# Redesigning a nanobody against a DUF86 protein

The starting design is a 112-residue nanobody (VHH), modelled against a largely helical face of a DUF86 domain-containing protein from Oceanospirillales.

Target sequence: MTSTTILEATEKLDQFIHVLDDLYWESSQMEHKDILHNLARNLTDELIELHKVSIQDGHFKYEPISEQLRTISPQLAWLGDNLSMVARRTRTFSDAQPMVREIQMLIN

Starting nanobody: EVQLVESGGGLVQAGGSLRLSCVASGITIINHRLAWYRQPPGNERDWVATIILDRTRYADSVKGRFTVSRDNAKNTLYLQMNSLEPEDTATYYCWDQQNNIWGQGTLVTVSS

Predicted complex (target, then binder):
Amino acid sequence: MTSTTILEATEKLDQFIHVLDDLYWESSQMEHKDILHNLARNLTDELIELHKVSIQDGHFKYEPISEQLRTISPQLAWLGDNLSMVARRTRTFSDAQPMVREIQMLIN
Amino acid sequence: EVQLVESGGGLVQAGGSLRLSCVASGITIINHRLAWYRQPPGNERDWVATIILDRTRYADSVKGRFTVSRDNAKNTLYLQMNSLEPEDTATYYCWDQQNNIWGQGTLVTVSS
């Protein structure tokens, strides 16, 4: 866990964005939906940047590319602390719980 | 103004095929994360497929039968649906995650 490749980061981001979409549809409060949308949008921007680079260099160490990625750390921490209020389904909660921490470590 | 408009839905017998289109206007969708979702009658909206650049992902229930693709020149997202089953009956929506924009949906009815 001390080093993640660009290929690995790409897969982790893609999987988490899918989980954020599920959380978005399950959440009942607009404030929660706004947070989930902002997280998904910023992580998708990062994923797009990785696709531009990782086509040829996927085995190199991942380092965050987007400057704005640092701005979402508080919302990601909030999601980790409040996941039980956001996820209505046990399966979505179980899927999301380990991924929040994983992505926090990935983007610093 | 940004719009997504789905078309291609209709009534088809089980085993048949349909191709759905989602035409975007007001934006270029080339680099966007786009998805197809469906909502069966009386049920929640379920994920079907996602495309970003050249990467595609599918729900297990549609793998091998459905294909998502994009025509950048026409600014259009497609969903090719083969070997349709009555369980595929739903309103199909396209979604542009980057702009959080949904189409109005197109109804697919699969009769036995």

Residues are numbered sequentially along each chain, not by an antibody scheme. All structures are computed, and every effect on binding is a judgement from a modelled interface rather than a measurement.

The nanobody's CDR1 reaches the middle of the site through R33. Its CDR2 lies along the target's T10, E11, D14, H18, L47, I48 and H51, while CDR3 meets the target's D21, Y24, H37, R41, T44 and D45. The framework also takes part: Y37, R45 and W102 gather around the target's W25, and W47 rests against the target's H18.

Each variant carries one change to the current lead, which is initially the starting design.

## 1. R55→L

In CDR2, R55 touches the target's T10 and H51 and forms a salt bridge with its E11. The short version for R55→L: likely worse binding.

The variant cannot be placed reliably on the target. Leucine has no charge to offer E11, which may matter in this setting.

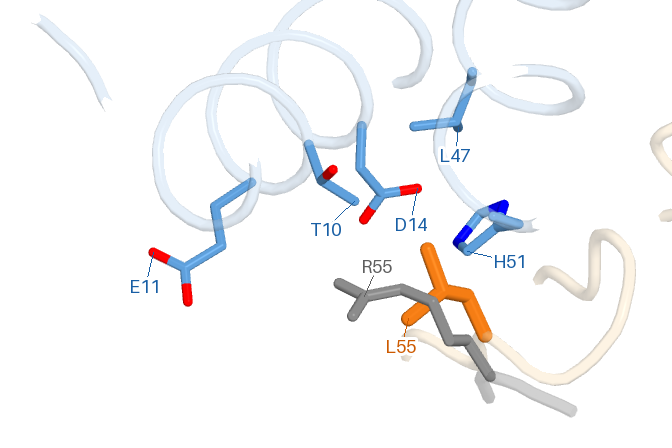
R55→L near the target's T10, E11, L47 and H51, with the old side chain gray, the new one orange and target residues blue. In every panel, a dashed line is a polar contact in that particular model; the text goes by what most predictions agree on, which may be fewer bonds.

## 2. R57→H

R57, also in CDR2, lies against the target's D14 and H18 and pairs with the charge of D14. Changing it to histidine is predicted to loosen the binder's hold greatly.

No dependable binding geometry emerges. Histidine is shorter and mostly neutral, so it probably cannot sustain the salt bridge.

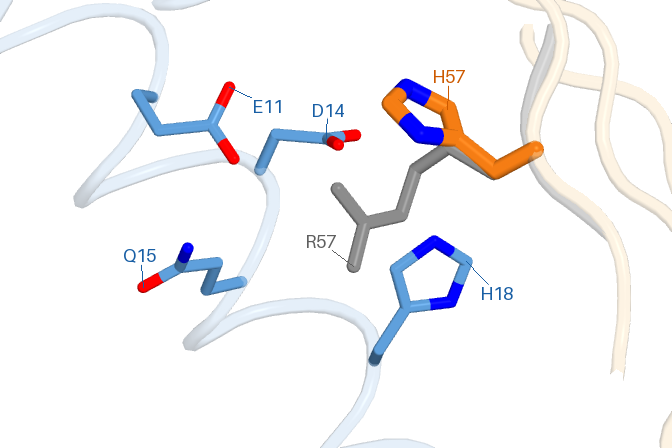
R57→H, laid onto the earlier pose, near the target's D14 and H18.

## 3. L53→I

Consider L53→I, at a CDR2 residue that touches the target's H51. Relative to the current lead, predicted affinity is neither raised nor lowered.

Isoleucine keeps the H51 contact and also reaches the target's I48. The two isomers seem to serve about equally well, and the lead keeps leucine.

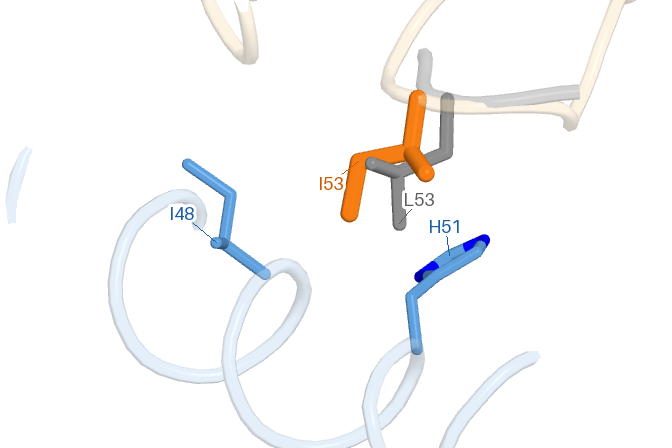
L53→I beside the target's I48 and H51.

## 4. I52→K

I52 in CDR2 nestles against the target's L47 and I48. One would expect the I52→K variant to bind far more weakly than the current lead.

Its placement is uncertain. A long, charged side chain is presumably costly to bury against two hydrocarbon residues.

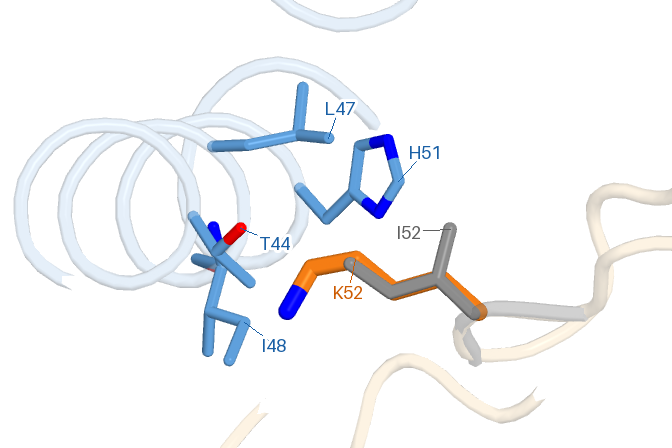
I52→K, laid onto the earlier pose, near the target's L47 and I48.

## 5. R57→L

Leucine now replaces the arginine that meets the target's D14 and H18. Checked in silico, R57→L looks like a large downgrade.

The model settles on no clear arrangement. Leucine could supply nonpolar surface, but that apparently does not compensate for leaving D14 without this charged partner.

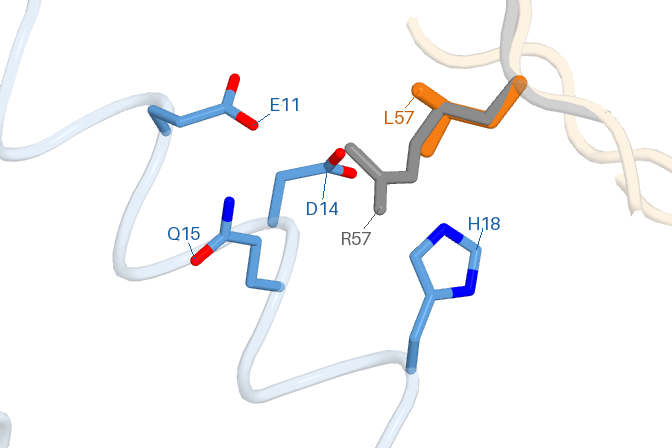
R57→L, laid onto the earlier pose, near the target's D14 and H18.

## 6. R55→M

Methionine takes the place of R55, the partner of the target's T10, E11 and H51. The short version: likely no change in binding.

M55 touches the target's L47 and H51. Elsewhere, binder R45 loses contact with target W25, and binder I52 with target L47. A flexible nonpolar chain may recover about as much as it gives up, so the E11 salt bridge seems replaceable. The starting design remains the lead.

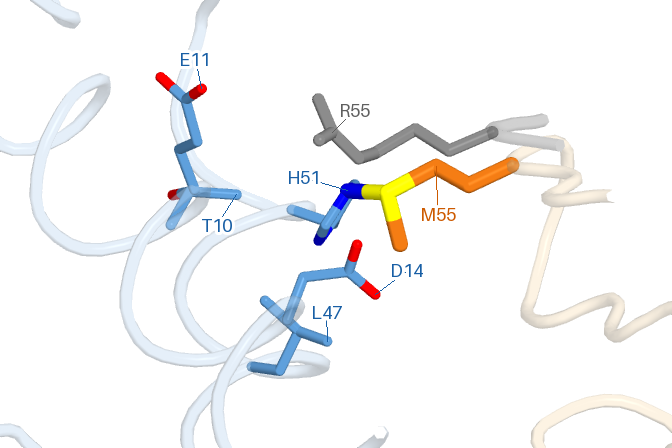
R55→M among the target's T10, E11, L47 and H51.

## 7. R57→S

The change is R57→S, which puts a small hydroxyl side chain opposite the target's D14 and H18. The predicted hold on the target is much looser.

No trustworthy pose results. Polarity alone seems insufficient, since serine has neither arginine's reach nor its charge.

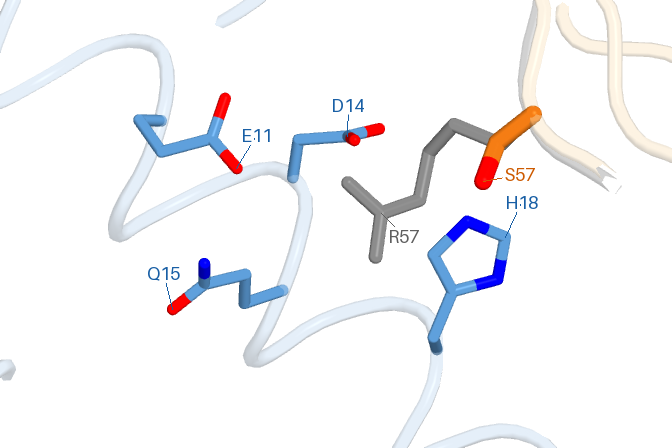
R57→S, laid onto the earlier pose, near the target's D14 and H18.

## 8. I52→T

Consider I52→T, which puts a smaller, partly polar residue against the target's L47 and I48. Predicted affinity is raised, and this variant becomes the current lead.

T52 retains the I48 contact, and binder W95 gains one with target Y24. Binder R55 loses its salt bridge to E11, Q98 loses its backbone hydrogen bond to target R41, and R57 packs less against D14 while keeping their salt bridge. These contacts do not readily explain the gain. Threonine preserves isoleucine's β-branching with less bulk, which may let the binder settle differently.

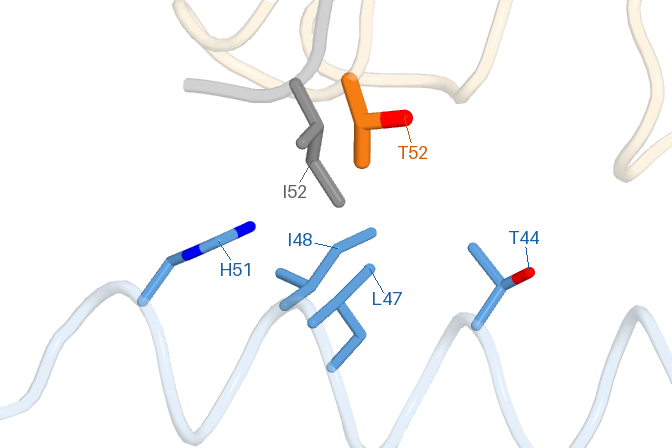
I52→T beside the target's T44, L47 and I48.

## 9. R33→K

In the current lead, R33 of CDR1 forms salt bridges with the target's D14 and D21 and touches its I17 and T44. One would expect the R33→K variant to bind far more weakly.

The complex is poorly defined. Lysine keeps the charge, but its single amino group is probably less able than arginine's broad guanidinium group to serve two aspartates.

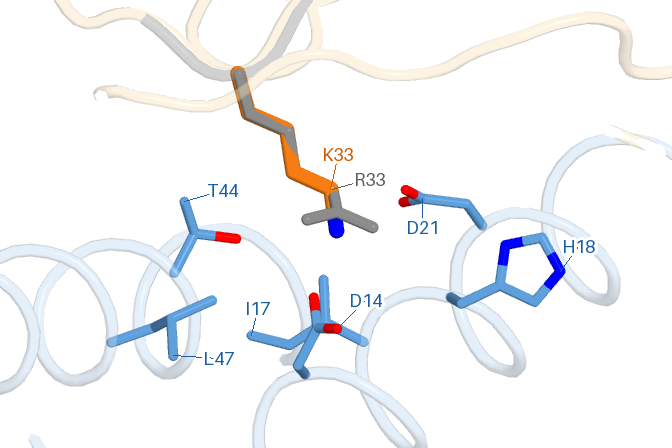
R33→K, laid onto the earlier pose, near the target's D14, I17, D21 and T44.

## 10. R57→H

With T52 in place, R57 still bridges to the target's D14 and touches its H18. Checked in silico on this background, R57→H looks like a major downgrade.

Again the variant finds no reliable position, suggesting that the change at 52 has not eased the need for arginine.

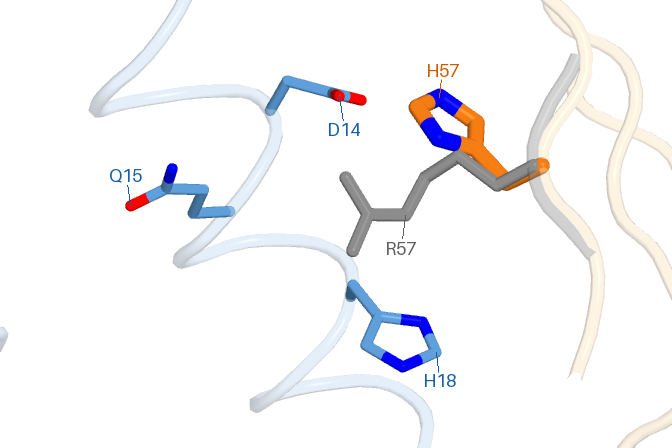
R57→H, laid onto the earlier pose, near the target's D14, Q15 and H18.

## 11. R55→L

In the T52 lead, R55 touches only the target's H51. The short version for R55→L here: likely better binding. The variant becomes the current lead.

L55 contacts the target's L47 and H51. Binder D54 gains a hydrogen bond to H51, while binder Q98 loses contact with target T44.

The same change was unfavorable in the starting design. A plausible explanation is that R55 has since lost its E11 salt bridge, so removing the charge costs little and leucine's nonpolar packing pays off. A substitution's value can depend on its neighbors.

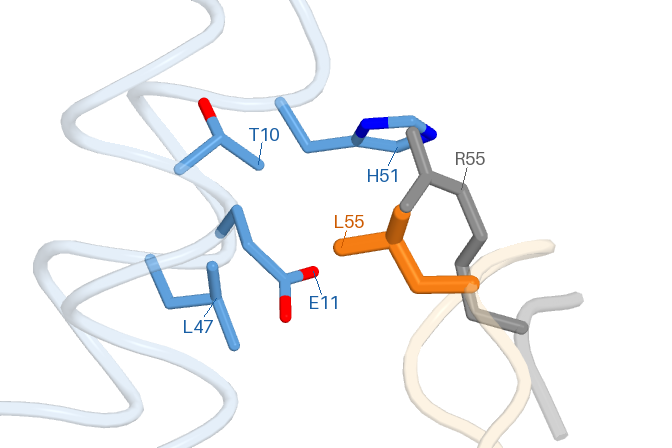
R55→L among the target's T10, E11, L47 and H51.

## 12. L53→P

L53 now rests against the target's I48 and H51. The change is L53→P, and the computed effect is a much looser hold.

The binder has no convincing placement. Proline has less reach than leucine or isoleucine and restricts the backbone, so it may distort CDR2.

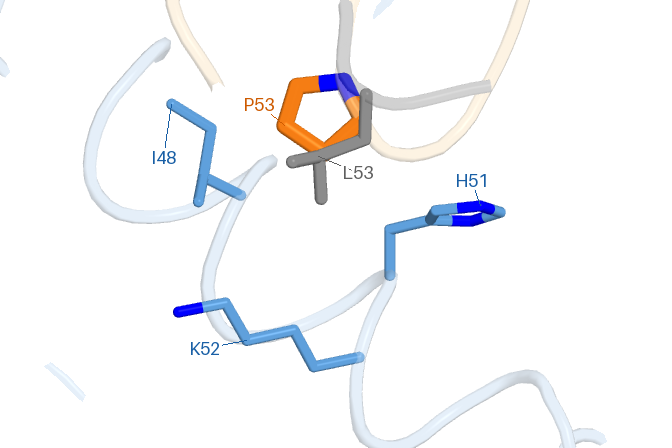
L53→P, laid onto the earlier pose, near the target's I48 and H51.

## 13. L55→Q

Consider L55→Q, which brings a polar amide to the contact with the target's L47 and H51. Predicted affinity is sharply lowered.

The pose becomes uncertain. Glutamine probably offers neither the nonpolar surface of leucine and methionine nor the charge that arginine once used.

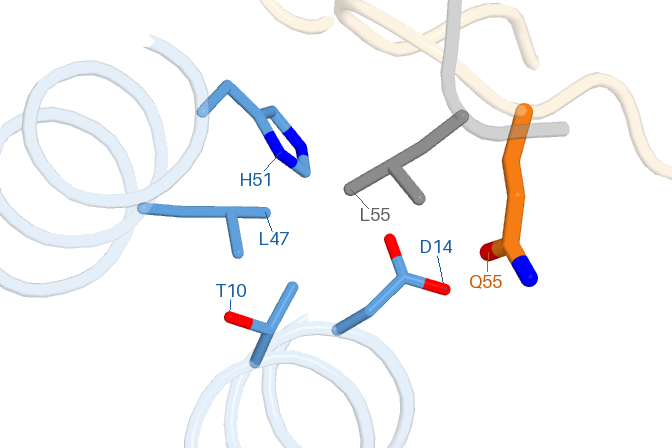
L55→Q near the target's L47 and H51.

## 14. R57→H

R57 in the current lead touches the target's Q15 and H18 and keeps its salt bridge to D14. One would expect R57→H to bind much more weakly.

No reliable complex is modelled. The same result on three backgrounds suggests a lasting need for a long, positive side chain.

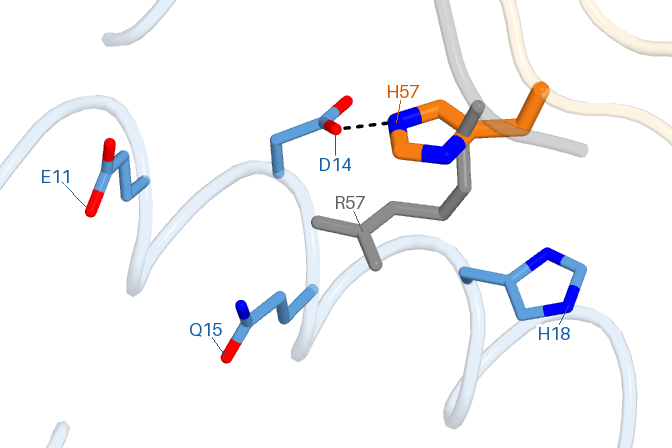
R57→H near the target's D14, Q15 and H18.

## 15. R33→K

With T52 and L55 both present, R33 still spans the target's D14 and D21 and contacts its I17 and T44. Checked in silico, R33→K looks like a severe downgrade.

The binding geometry is again unresolved, consistent with arginine's shape mattering as well as its charge.

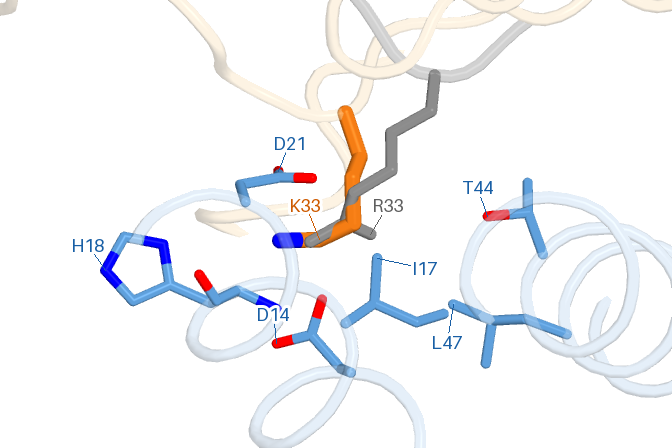
R33→K near the target's D14, I17, D21 and T44.

## 16. T52→N

T52 sits against both L47 and I48 of the target in the current lead. The short version for T52→N: likely much worse binding.

The variant cannot be positioned with confidence. Asparagine is close to threonine in size but is more polar and lacks its β-branch and methyl group. Like lysine, it probably suits this hydrophobic patch poorly.

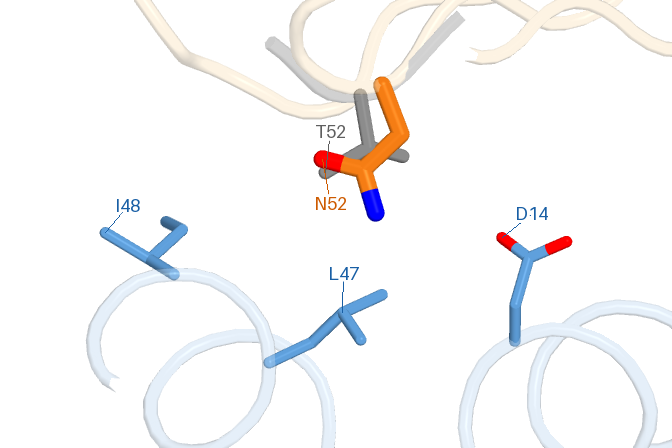
T52→N near the target's L47 and I48.

## 17. N100→R

N100 in CDR3 makes a hydrogen bond to the target's Y24. The change is N100→R, and the predicted hold is tighter. This variant becomes the current lead.

R100 lies against the target's Y24 and H37 and forms a salt bridge with its D34. Binder Q97 and Q98 gain backbone hydrogen bonds to H37, and binder E44 gains a salt bridge to target R88, although binder W95 loses contact with target D21. Arginine's length probably lets it cover the two rings while reaching an acid that asparagine did not engage.

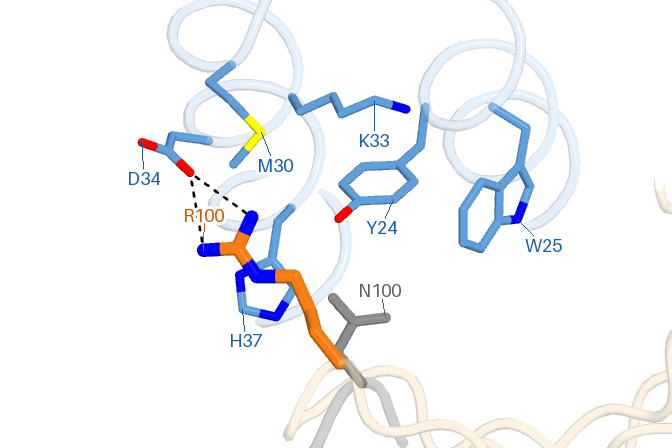
N100→R among the target's Y24, D34 and H37.

## 18. R33→K

Consider R33→K in the R100 lead, where R33 bridges the target's D14 and D21 and touches its I17. Predicted affinity is greatly lowered.

This time the model shows interpretable contacts. K33 keeps I17 and the D21 salt bridge but loses D14. The bridge from binder E44 to target R88 and the backbone hydrogen bond from binder Q98 to target H37 also disappear. This supports the inference that lysine can do only part of arginine's job.

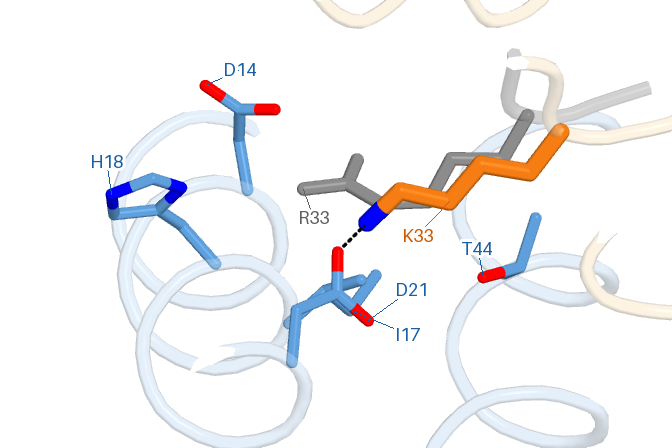
R33→K among the target's D14, I17 and D21.

## What the predictions favor against this target

The best design overall combines I52→T, R55→L and N100→R. It has a confidently modelled interface and is predicted to bind far better than the start.

Final nanobody: EVQLVESGGGLVQAGGSLRLSCVASGITIINHRLAWYRQPPGNERDWVATITLDLTRYADSVKGRFTVSRDNAKNTLYLQMNSLEPEDTATYYCWDQQNRIWGQGTLVTVSS

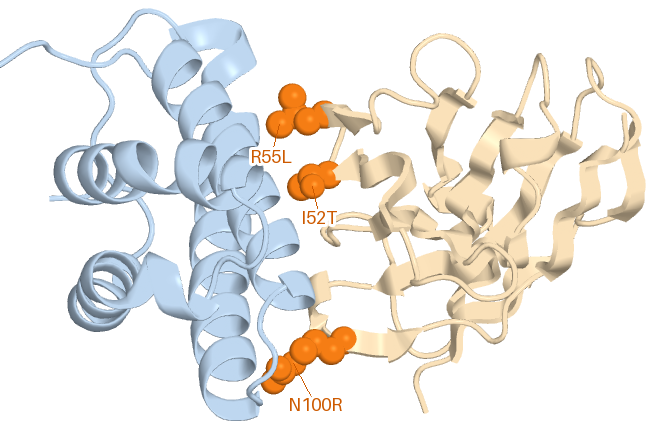
The final complex, with the target pale blue, the binder pale orange and the side chains that differ from the start as orange spheres.

The predictions favor arginines facing the target's aspartates: binder R33 between D14 and D21, R57 at D14 and H18, and R100 at D34 beside Y24 and H37.

At the target's L47, I48 and H51, they favor modestly sized, mostly nonpolar side chains. Threonine does best at binder position 52, leucine or isoleucine serves at 53, and leucine suits 55 once T52 is present.

In the final model, binder Y37, W95 and W102 surround the target's W25, and binder W47 meets its H18. These aromatic residues were never varied, so their importance is inferred from contacts alone.

The changes to avoid, by these predictions, are lysine at binder position 33, histidine, leucine or serine at 57, lysine or asparagine at 52, proline at 53 and glutamine at 55.